# Reshaping an antibody against a DUF4258 protein

The target was a bacterial DUF4258 domain-containing protein, or possibly a single domain of it. The antibody's site spanned several strands, their neighbouring loops and a lysine on a helix.

Target sequence: MLNLKIEFTKHAHQKLKEREIEEEEVMQIIKQPDEALLDTETGNIILIGQRSLRSEHKLLLVLSDDMERVITIIDTSKTDIVDKRKENKRWIRIK

Starting antibody Fv: VH: EVQLQQSGPGLVKPSQTLSLTCAISGDSVDSNSGRWNWIRQSPSRGLEWLGRTMYNFIWVNDYAVSVKSRITINPDTSKNQFSLQLNSVTPEDTAVYYCARIEKVFDEDGEHFAVYVWGQGTMVTVSS VL: QAVVTQPASVSGSPGQSITISCTGTSSDDDDDFDVSWYQQHPGKAPKLIIYETIKLSSGISYRFSGSKSGNTASLTISGLQAEDEANYYCSSGSPRPSFGGGTKVTVL

This is the structural model for those sequences.
Amino acid sequence: MLNLKIEFTKHAHQKLKEREIEEEEVMQIIKQPDEALLDTETGNIILIGQRSLRSEHKLLLVLSDDMERVITIIDTSKTDIVDKRKENKRWIRIK
Amino acid sequence: EVQLQQSGPGLVKPSQTLSLTCAISGDSVDSNSGRWNWIRQSPSRGLEWLGRTMYNFIWVNDYAVSVKSRITINPDTSKNQFSLQLNSVTPEDTAVYYCARIEKVFDEDGEHFAVYVWGQGTMVTVSS
Amino acid sequence: QAVVTQPASVSGSPGQSITISCTGTSSDDDDDFDVSWYQQHPGKAPKLIIYETIKLSSGISYRFSGSKSGNTASLTISGLQAEDEANYYCSSGSPRPSFGGGTKVTVL
């Protein structure tokens, strides 16, 4: 991870507010993600980590391809979208 | 300023492979901002996106379902180019072929894609 | 995959305004509709004139403008001139663009 400053889109800020997620929680996942994937359709980077106060939930962070911007955040207890995207090779592991 | 220059033959026999090359100036084929695409145009089907290659951490390709079994798009970093190969062509593949740079722009509503730069076009006729 | 539709032709007299529609369907996950517009003269490659539905591309005349209502985007050409006679294509703003069938603009 190389970025000292990461911007959040208005949409990402809205998701933070709706899901009661702190920006610091997001920054922790960016520093140490459980998994990093590349979206072959958009070029976006998907970082996956655990929700800090809800261990059964994952956070999926969608970052711009230069990793300077968080585009959106998905808070989910289900893994089916991740599994489906990996299976059809839309999301490819990069670390 | 990014510019795209195409080359390749304009006549291909049925069942053979169509092969075109697009040279890039003003950007690198391996830049993390470039999305290097092929689009074709025919009177019967209009403009049709065929596929793309791009580099971000790794090289990835994305192809239109209609041609996915026959198409390959490859970058060449040493020549700063990218190519199109379309196998097993038929007369239905007769079209003007364009290479294109698609860019992603962000705003408060999300991501938006558009074709900012087009190559000059290559008329390819598939005929015996 | 979003499908966009356009009228086959539109005509107008010099100095008038014309409007070309581009109608699409919402995506399964979102209802945002976004298009780009391209001008193509015969024998030439297309040229980007409008992106993000309303934004004018660099070097394009302010006579061109874009707008949106629901799932219909519109390209308006004001002060119509002879050089505006061309084919105009809308395309979805998705990473896999889907182009409309094109609209031939005739200047009478």

Every structure and binding outcome here was predicted by computation, and none was measured. Numbering runs sequentially along each chain. Antibody residues are marked heavy or light, and all others belong to the target. Each variant was built from, and compared with, the best design so far, called the working design.

## Heavy N32R

Heavy N32R, in CDR-H1, was predicted to be advantageous. The asparagine had only grazed target D65, whereas arginine hydrogen-bonded to that loop residue's backbone, probably thanks to its longer reach. The swap entered the working design.

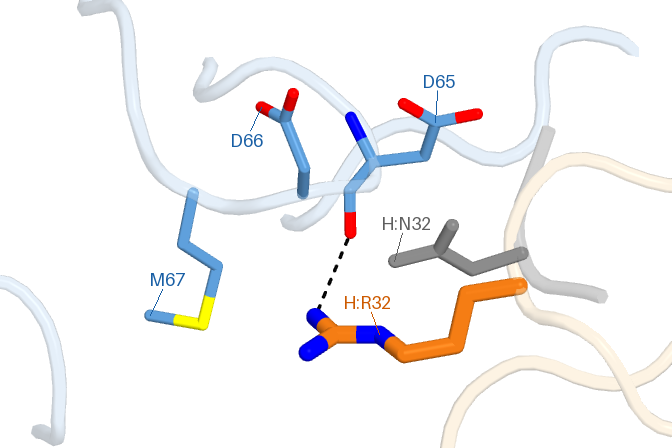
Heavy N32R, with the old side chain in gray, the new one in orange and target D65, D66 and M67 in blue. Throughout, dashed lines are the polar contacts of just the one model drawn; the text goes by what most predictions agree on, which may be fewer bonds.

## Heavy F57Y and E108I

The predicted effect of heavy F57Y with E108I was negative, and both were dropped. In CDR-H2, tyrosine kept the phenylalanine's contacts with target I45 and I94 but lost M67, while heavy N56 lost its hydrogen bond to the D65 backbone. A hydroxyl may suit this nonpolar patch poorly. In CDR-H3, heavy position 108 brushed K10 either way.

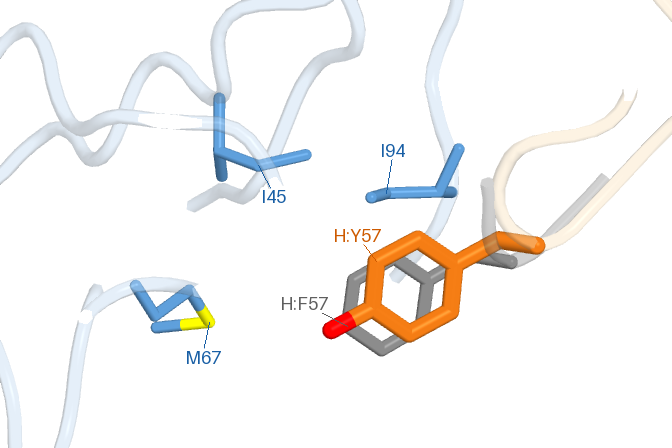
Heavy F57Y beside target I45, M67 and I94.

## Heavy R32G and light R96L

Heavy R32G with light R96L was predicted to be severely damaging and was discarded. The antibody could no longer be placed reliably on the target. The swaps removed the arginine bonded to the D65 backbone and the CDR-L3 arginine salt-bridged to E41, and either loss could have mattered.

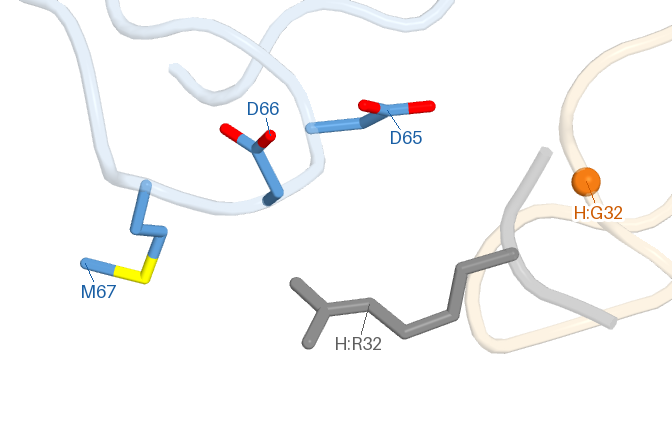
Heavy R32G near target D65, D66 and M67.

## Heavy R52L and E108D

Heavy R52L with E108D was predicted to be tolerated, with no real gain, so the working design stood. Leucine gave up the arginine's hydrogen bond to the target E41 backbone. Heavy R35 picked up a bond there, perhaps compensating, though it lost its salt bridge to D65. The shorter acid at heavy 108 still skimmed K10.

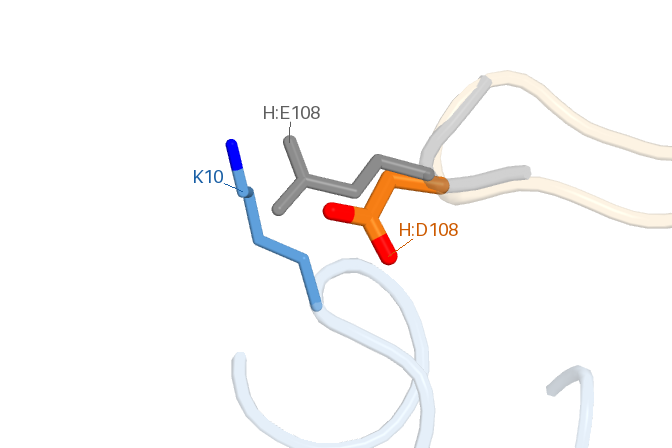
Heavy E108D next to target K10.

## Heavy M54F and F106Y

Pairing heavy M54F with F106Y had a positive predicted effect, and both were kept. The new CDR-H2 phenylalanine lay against target T40 and G43, as methionine had. In CDR-H3, tyrosine retained S64 and I71, let go of R69 and hydrogen-bonded to the side chain and backbone of D65. Its hydroxyl offered a plausible explanation, but neither swap was tried alone.

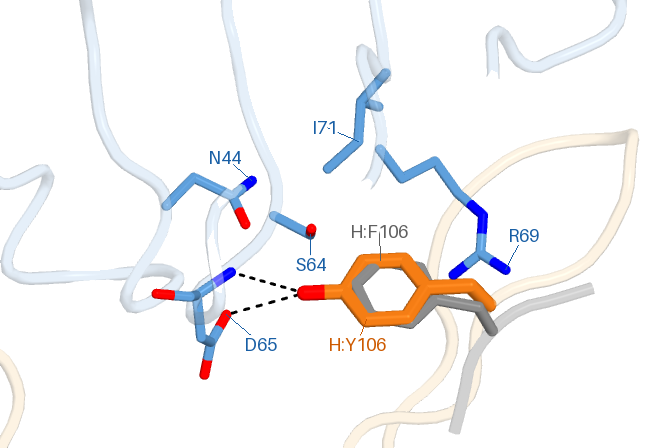
Heavy F106Y among target N44, S64, D65, R69 and I71.

## Heavy N56R

On its own, heavy N56R was predicted to be very damaging and was rejected. This CDR-H2 asparagine had hydrogen-bonded to the backbones of target G43 and D65, linking separate loops. Arginine still touched L38 but traded those bonds for a D65 salt bridge, while heavy R35 and K104 lost theirs. The compact amide apparently fitted where a long, charged side chain disturbed its neighbours.

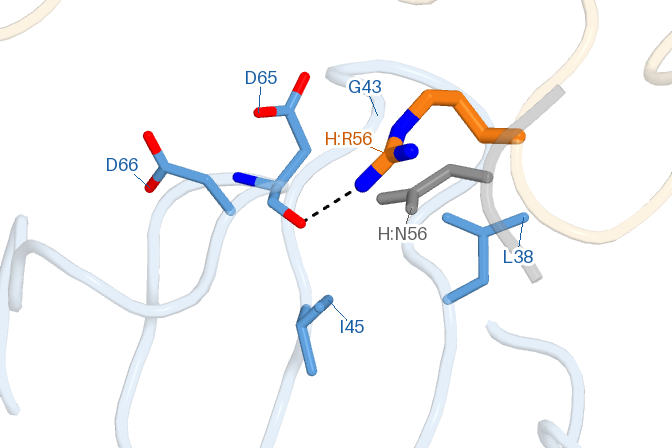
Heavy N56R with target L38, G43, I45, D65 and D66.

## Heavy R35M and N56R

Heavy R35M with N56R had a negative predicted effect and was not kept. Heavy R56 again exchanged backbone bonds for a D65 salt bridge. In CDR-H1, methionine gave up the old arginine's links to D65 and the T42 backbone. The setback was smaller than with heavy N56R alone, possibly because less positive charge crowded around D65.

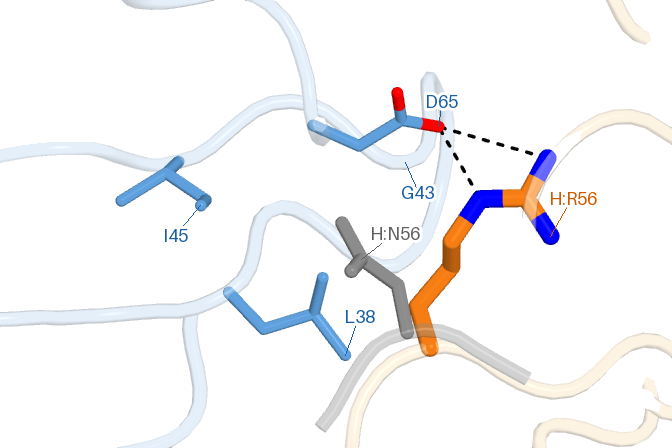
Heavy N56R beside target L38, G43, I45 and D65.

## Heavy N56R and E111Q

Combining heavy N56R with E111Q was predicted to be highly damaging, leaving the working design unchanged. The CDR-H3 glutamine preserved the hydrogen bond to target N44 but lost contact with T42. Heavy R56 still lacked the asparagine's backbone bonds, probably the main problem.

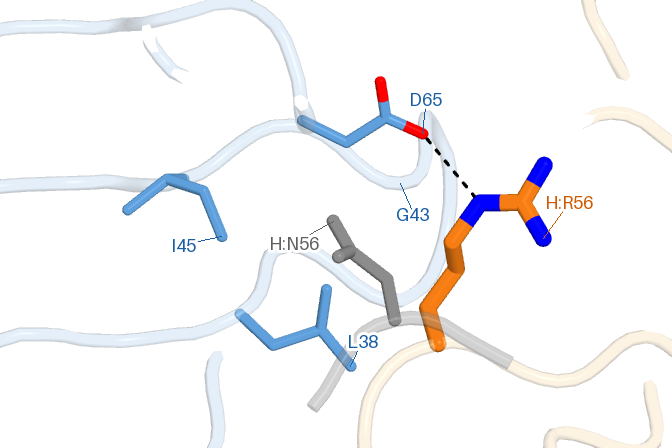
Target L38, G43, I45 and D65 around heavy N56R.

## Heavy S33G and I102V

Heavy S33G with I102V was predicted to be advantageous, and both were carried forward. Neither original residue had consistently touched the target. Glycine now brushed D65, while valine stayed out of contact. Elsewhere, heavy R32 settled against D65 and light R96 against E41. The smaller residues may have let the loops adjust, but their own contacts did not explain the gain.

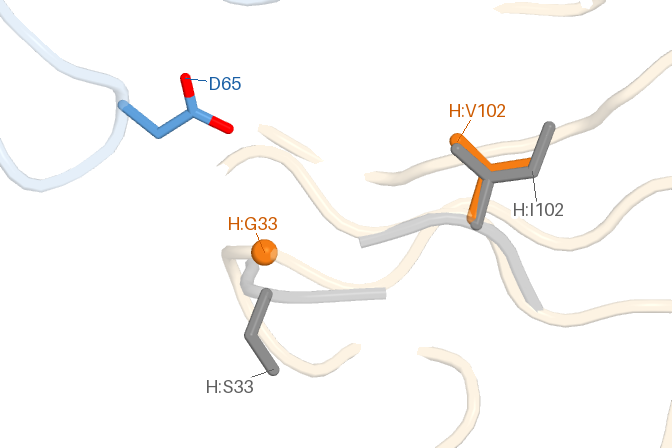
Heavy S33G and I102V with target D65.

## Heavy F54L and E108S

For heavy F54L with E108S, the predicted effect was negative, and neither was retained. The new residues met target G43 and K10, respectively, just as the old ones had. The cause may have been indirect: heavy R32 lost D66, and heavy D62 in the framework came near the similarly charged E41.

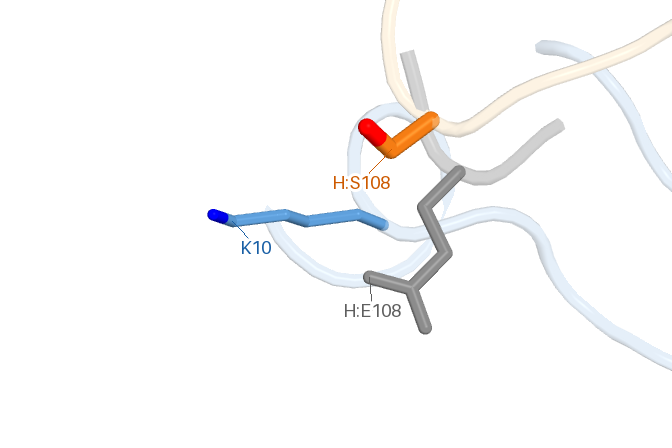
Heavy E108S beside target K10.

## Heavy F54Y and N56L

Heavy F54Y with N56L was predicted to be severely damaging and was set aside. Tyrosine exchanged contact with target G43 for a hydrogen bond to the T40 backbone. Leucine rested against L38, G43 and D65, but its nonpolar side chain could not replace the asparagine's hydrogen bonds, a likely cost.

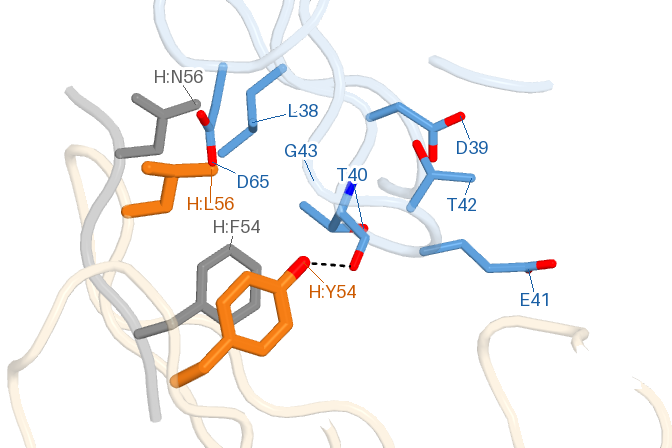
Heavy F54Y and N56L with target L38 through G43 and D65.

## Heavy N56H and E111Y

The variant carrying heavy N56H and E111Y had a negative predicted effect and was dropped. Histidine touched target L38 and D65 without the former backbone bonds. Tyrosine leaned on T42 and I71 instead of hydrogen-bonding to N44. Packing seemed a poor substitute for these polar contacts.

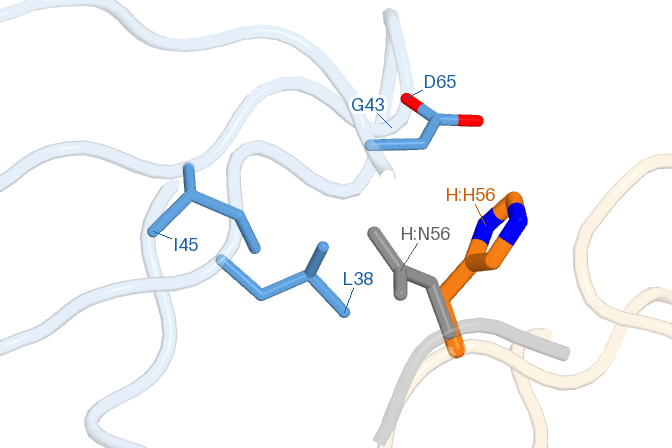
Heavy N56H near target L38, G43, I45 and D65.

## Heavy I58D and K104H

Heavy I58D with K104H was predicted to be very damaging and was rejected. No dependable model of the complex emerged. Aspartate put a charge where isoleucine had met hydrophobic L38 and I92, plausibly a costly mismatch. Histidine replaced a CDR-H3 lysine bonded to T42, N44 and D65, and the effects could not be separated.

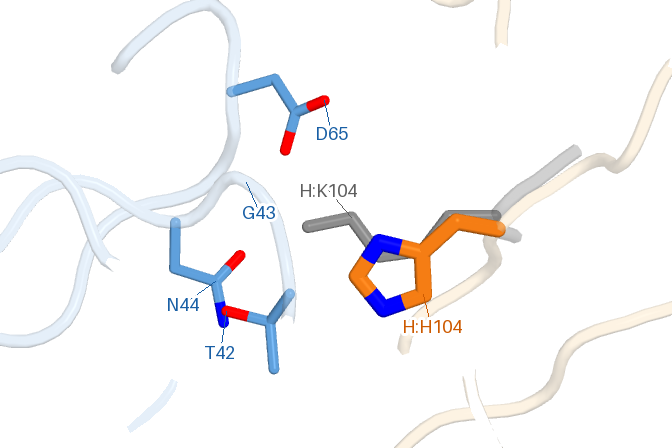
Heavy K104H, overlaid on the earlier design's pose, with target T42, G43, N44 and D65.

## Heavy F54T and F57V

The predicted effect of heavy F54T with F57V was strongly negative, so both rings stayed. Heavy F54 had covered target G43, and heavy F57 had covered I45, M67 and I94. Neither smaller replacement held a lasting contact, suggesting that CDR-H2 needed bulk to reach this surface.

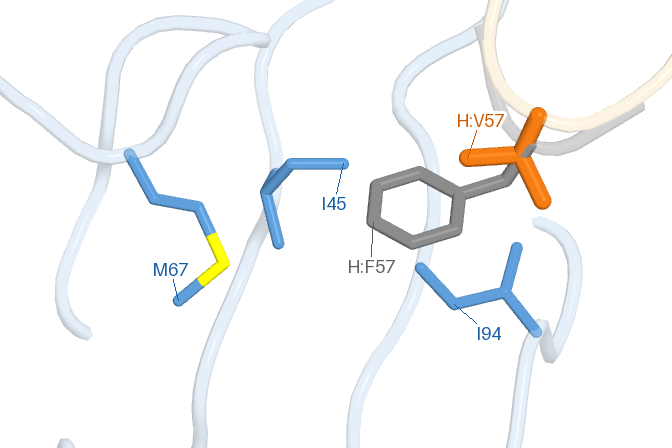
Heavy F57V with target I45, M67 and I94.

## Heavy N56E and D109Y

Heavy N56E with D109Y was predicted to be highly damaging and was discarded. Glutamate lost the asparagine's backbone bonds and brought negative charge close to target D65, probably causing repulsion. The CDR-H3 tyrosine gained a contact with K10 that aspartate had lacked.

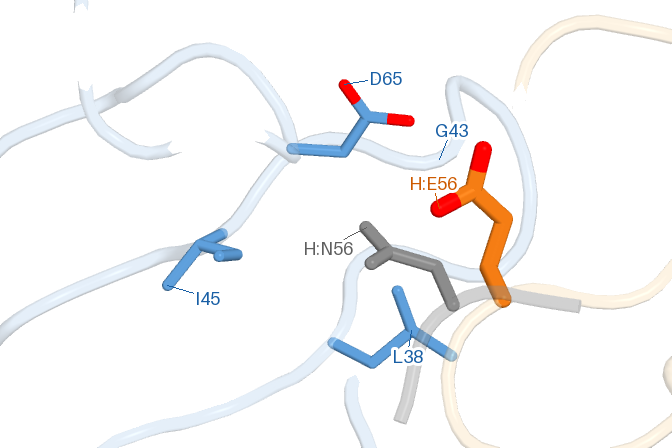
Heavy N56E among target L38, G43, I45 and D65.

## Heavy R35H and K104N

Heavy R35H with K104N was predicted to be advantageous, and both joined the working design. The old residues' salt bridges to D65 and hydrogen bonds to the T42 backbone disappeared, as did the lysine's bond to N44, leaving only glancing contacts.

Meanwhile, heavy D109 formed a salt bridge with K10, light P95 met T42, and heavy Y106 packed against D65 while losing its bond to that side chain. Burying fewer long, charged residues may have helped, though the contacts alone did not explain the result.

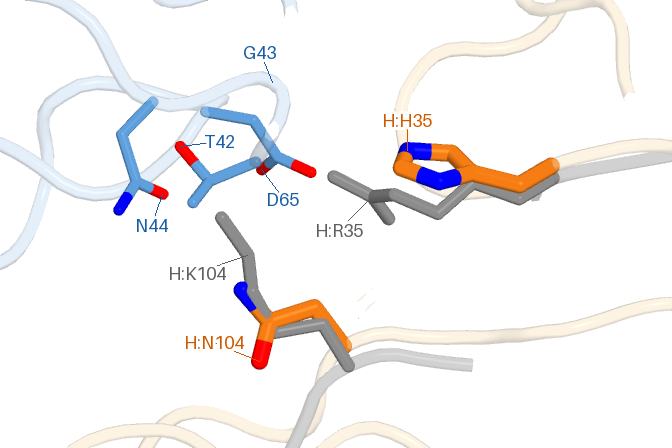
Heavy R35H and K104N beside target T42, G43, N44 and D65.

## The resulting design

The best design combined heavy N32R, S33G, R35H, M54F, I102V, K104N and F106Y with an unchanged light chain. Relative to the start, the predicted effect was strongly positive, and the interface was modelled with confidence.

Final sequence: VH: EVQLQQSGPGLVKPSQTLSLTCAISGDSVDSRGGHWNWIRQSPSRGLEWLGRTFYNFIWVNDYAVSVKSRITINPDTSKNQFSLQLNSVTPEDTAVYYCARVENVYDEDGEHFAVYVWGQGTMVTVSS VL: QAVVTQPASVSGSPGQSITISCTGTSSDDDDDFDVSWYQQHPGKAPKLIIYETIKLSSGISYRFSGSKSGNTASLTISGLQAEDEANYYCSSGSPRPSFGGGTKVTVL

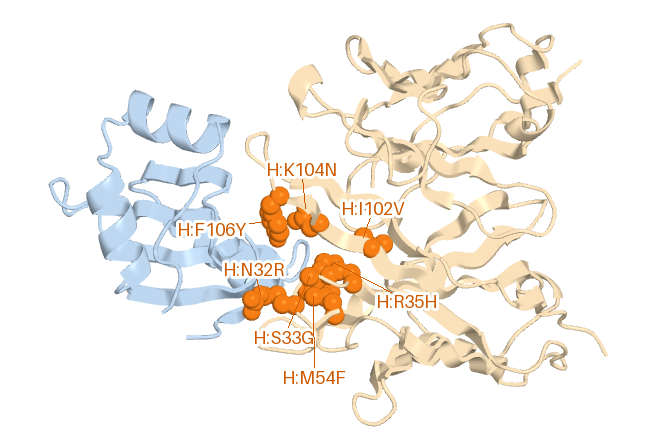
The whole final complex, with the target in pale blue, the antibody in pale orange and the changed side chains as orange spheres.

## What this target wants

The predictions favored a hydrophobic CDR-H2 built around a small polar anchor. Heavy N56 bonded to the target's G43 and D65 backbones, and every variant replacing it fared worse. Around it, the preferred residues were heavy F54 on T40 and G43, heavy F57 on I45 and I94, and heavy I58 on L38 and I92, although that evidence came from paired swaps.

Near D65, the models favored a long arginine at heavy 32 and a hydrogen-bonding aromatic at heavy 106. The best design also matched acidic heavy E108 and D109 with K10, heavy E111 with N44, and basic light R96 with E41.

The predictions argued against larger or nonpolar residues at heavy 56, shrinking both CDR-H2 rings, or removing heavy R32 and light R96 together. Salt bridges to D65 were no guarantee of better predicted binding: the smaller histidine and asparagine at heavy 35 and 104, taken together, were favored over the charged pair they replaced.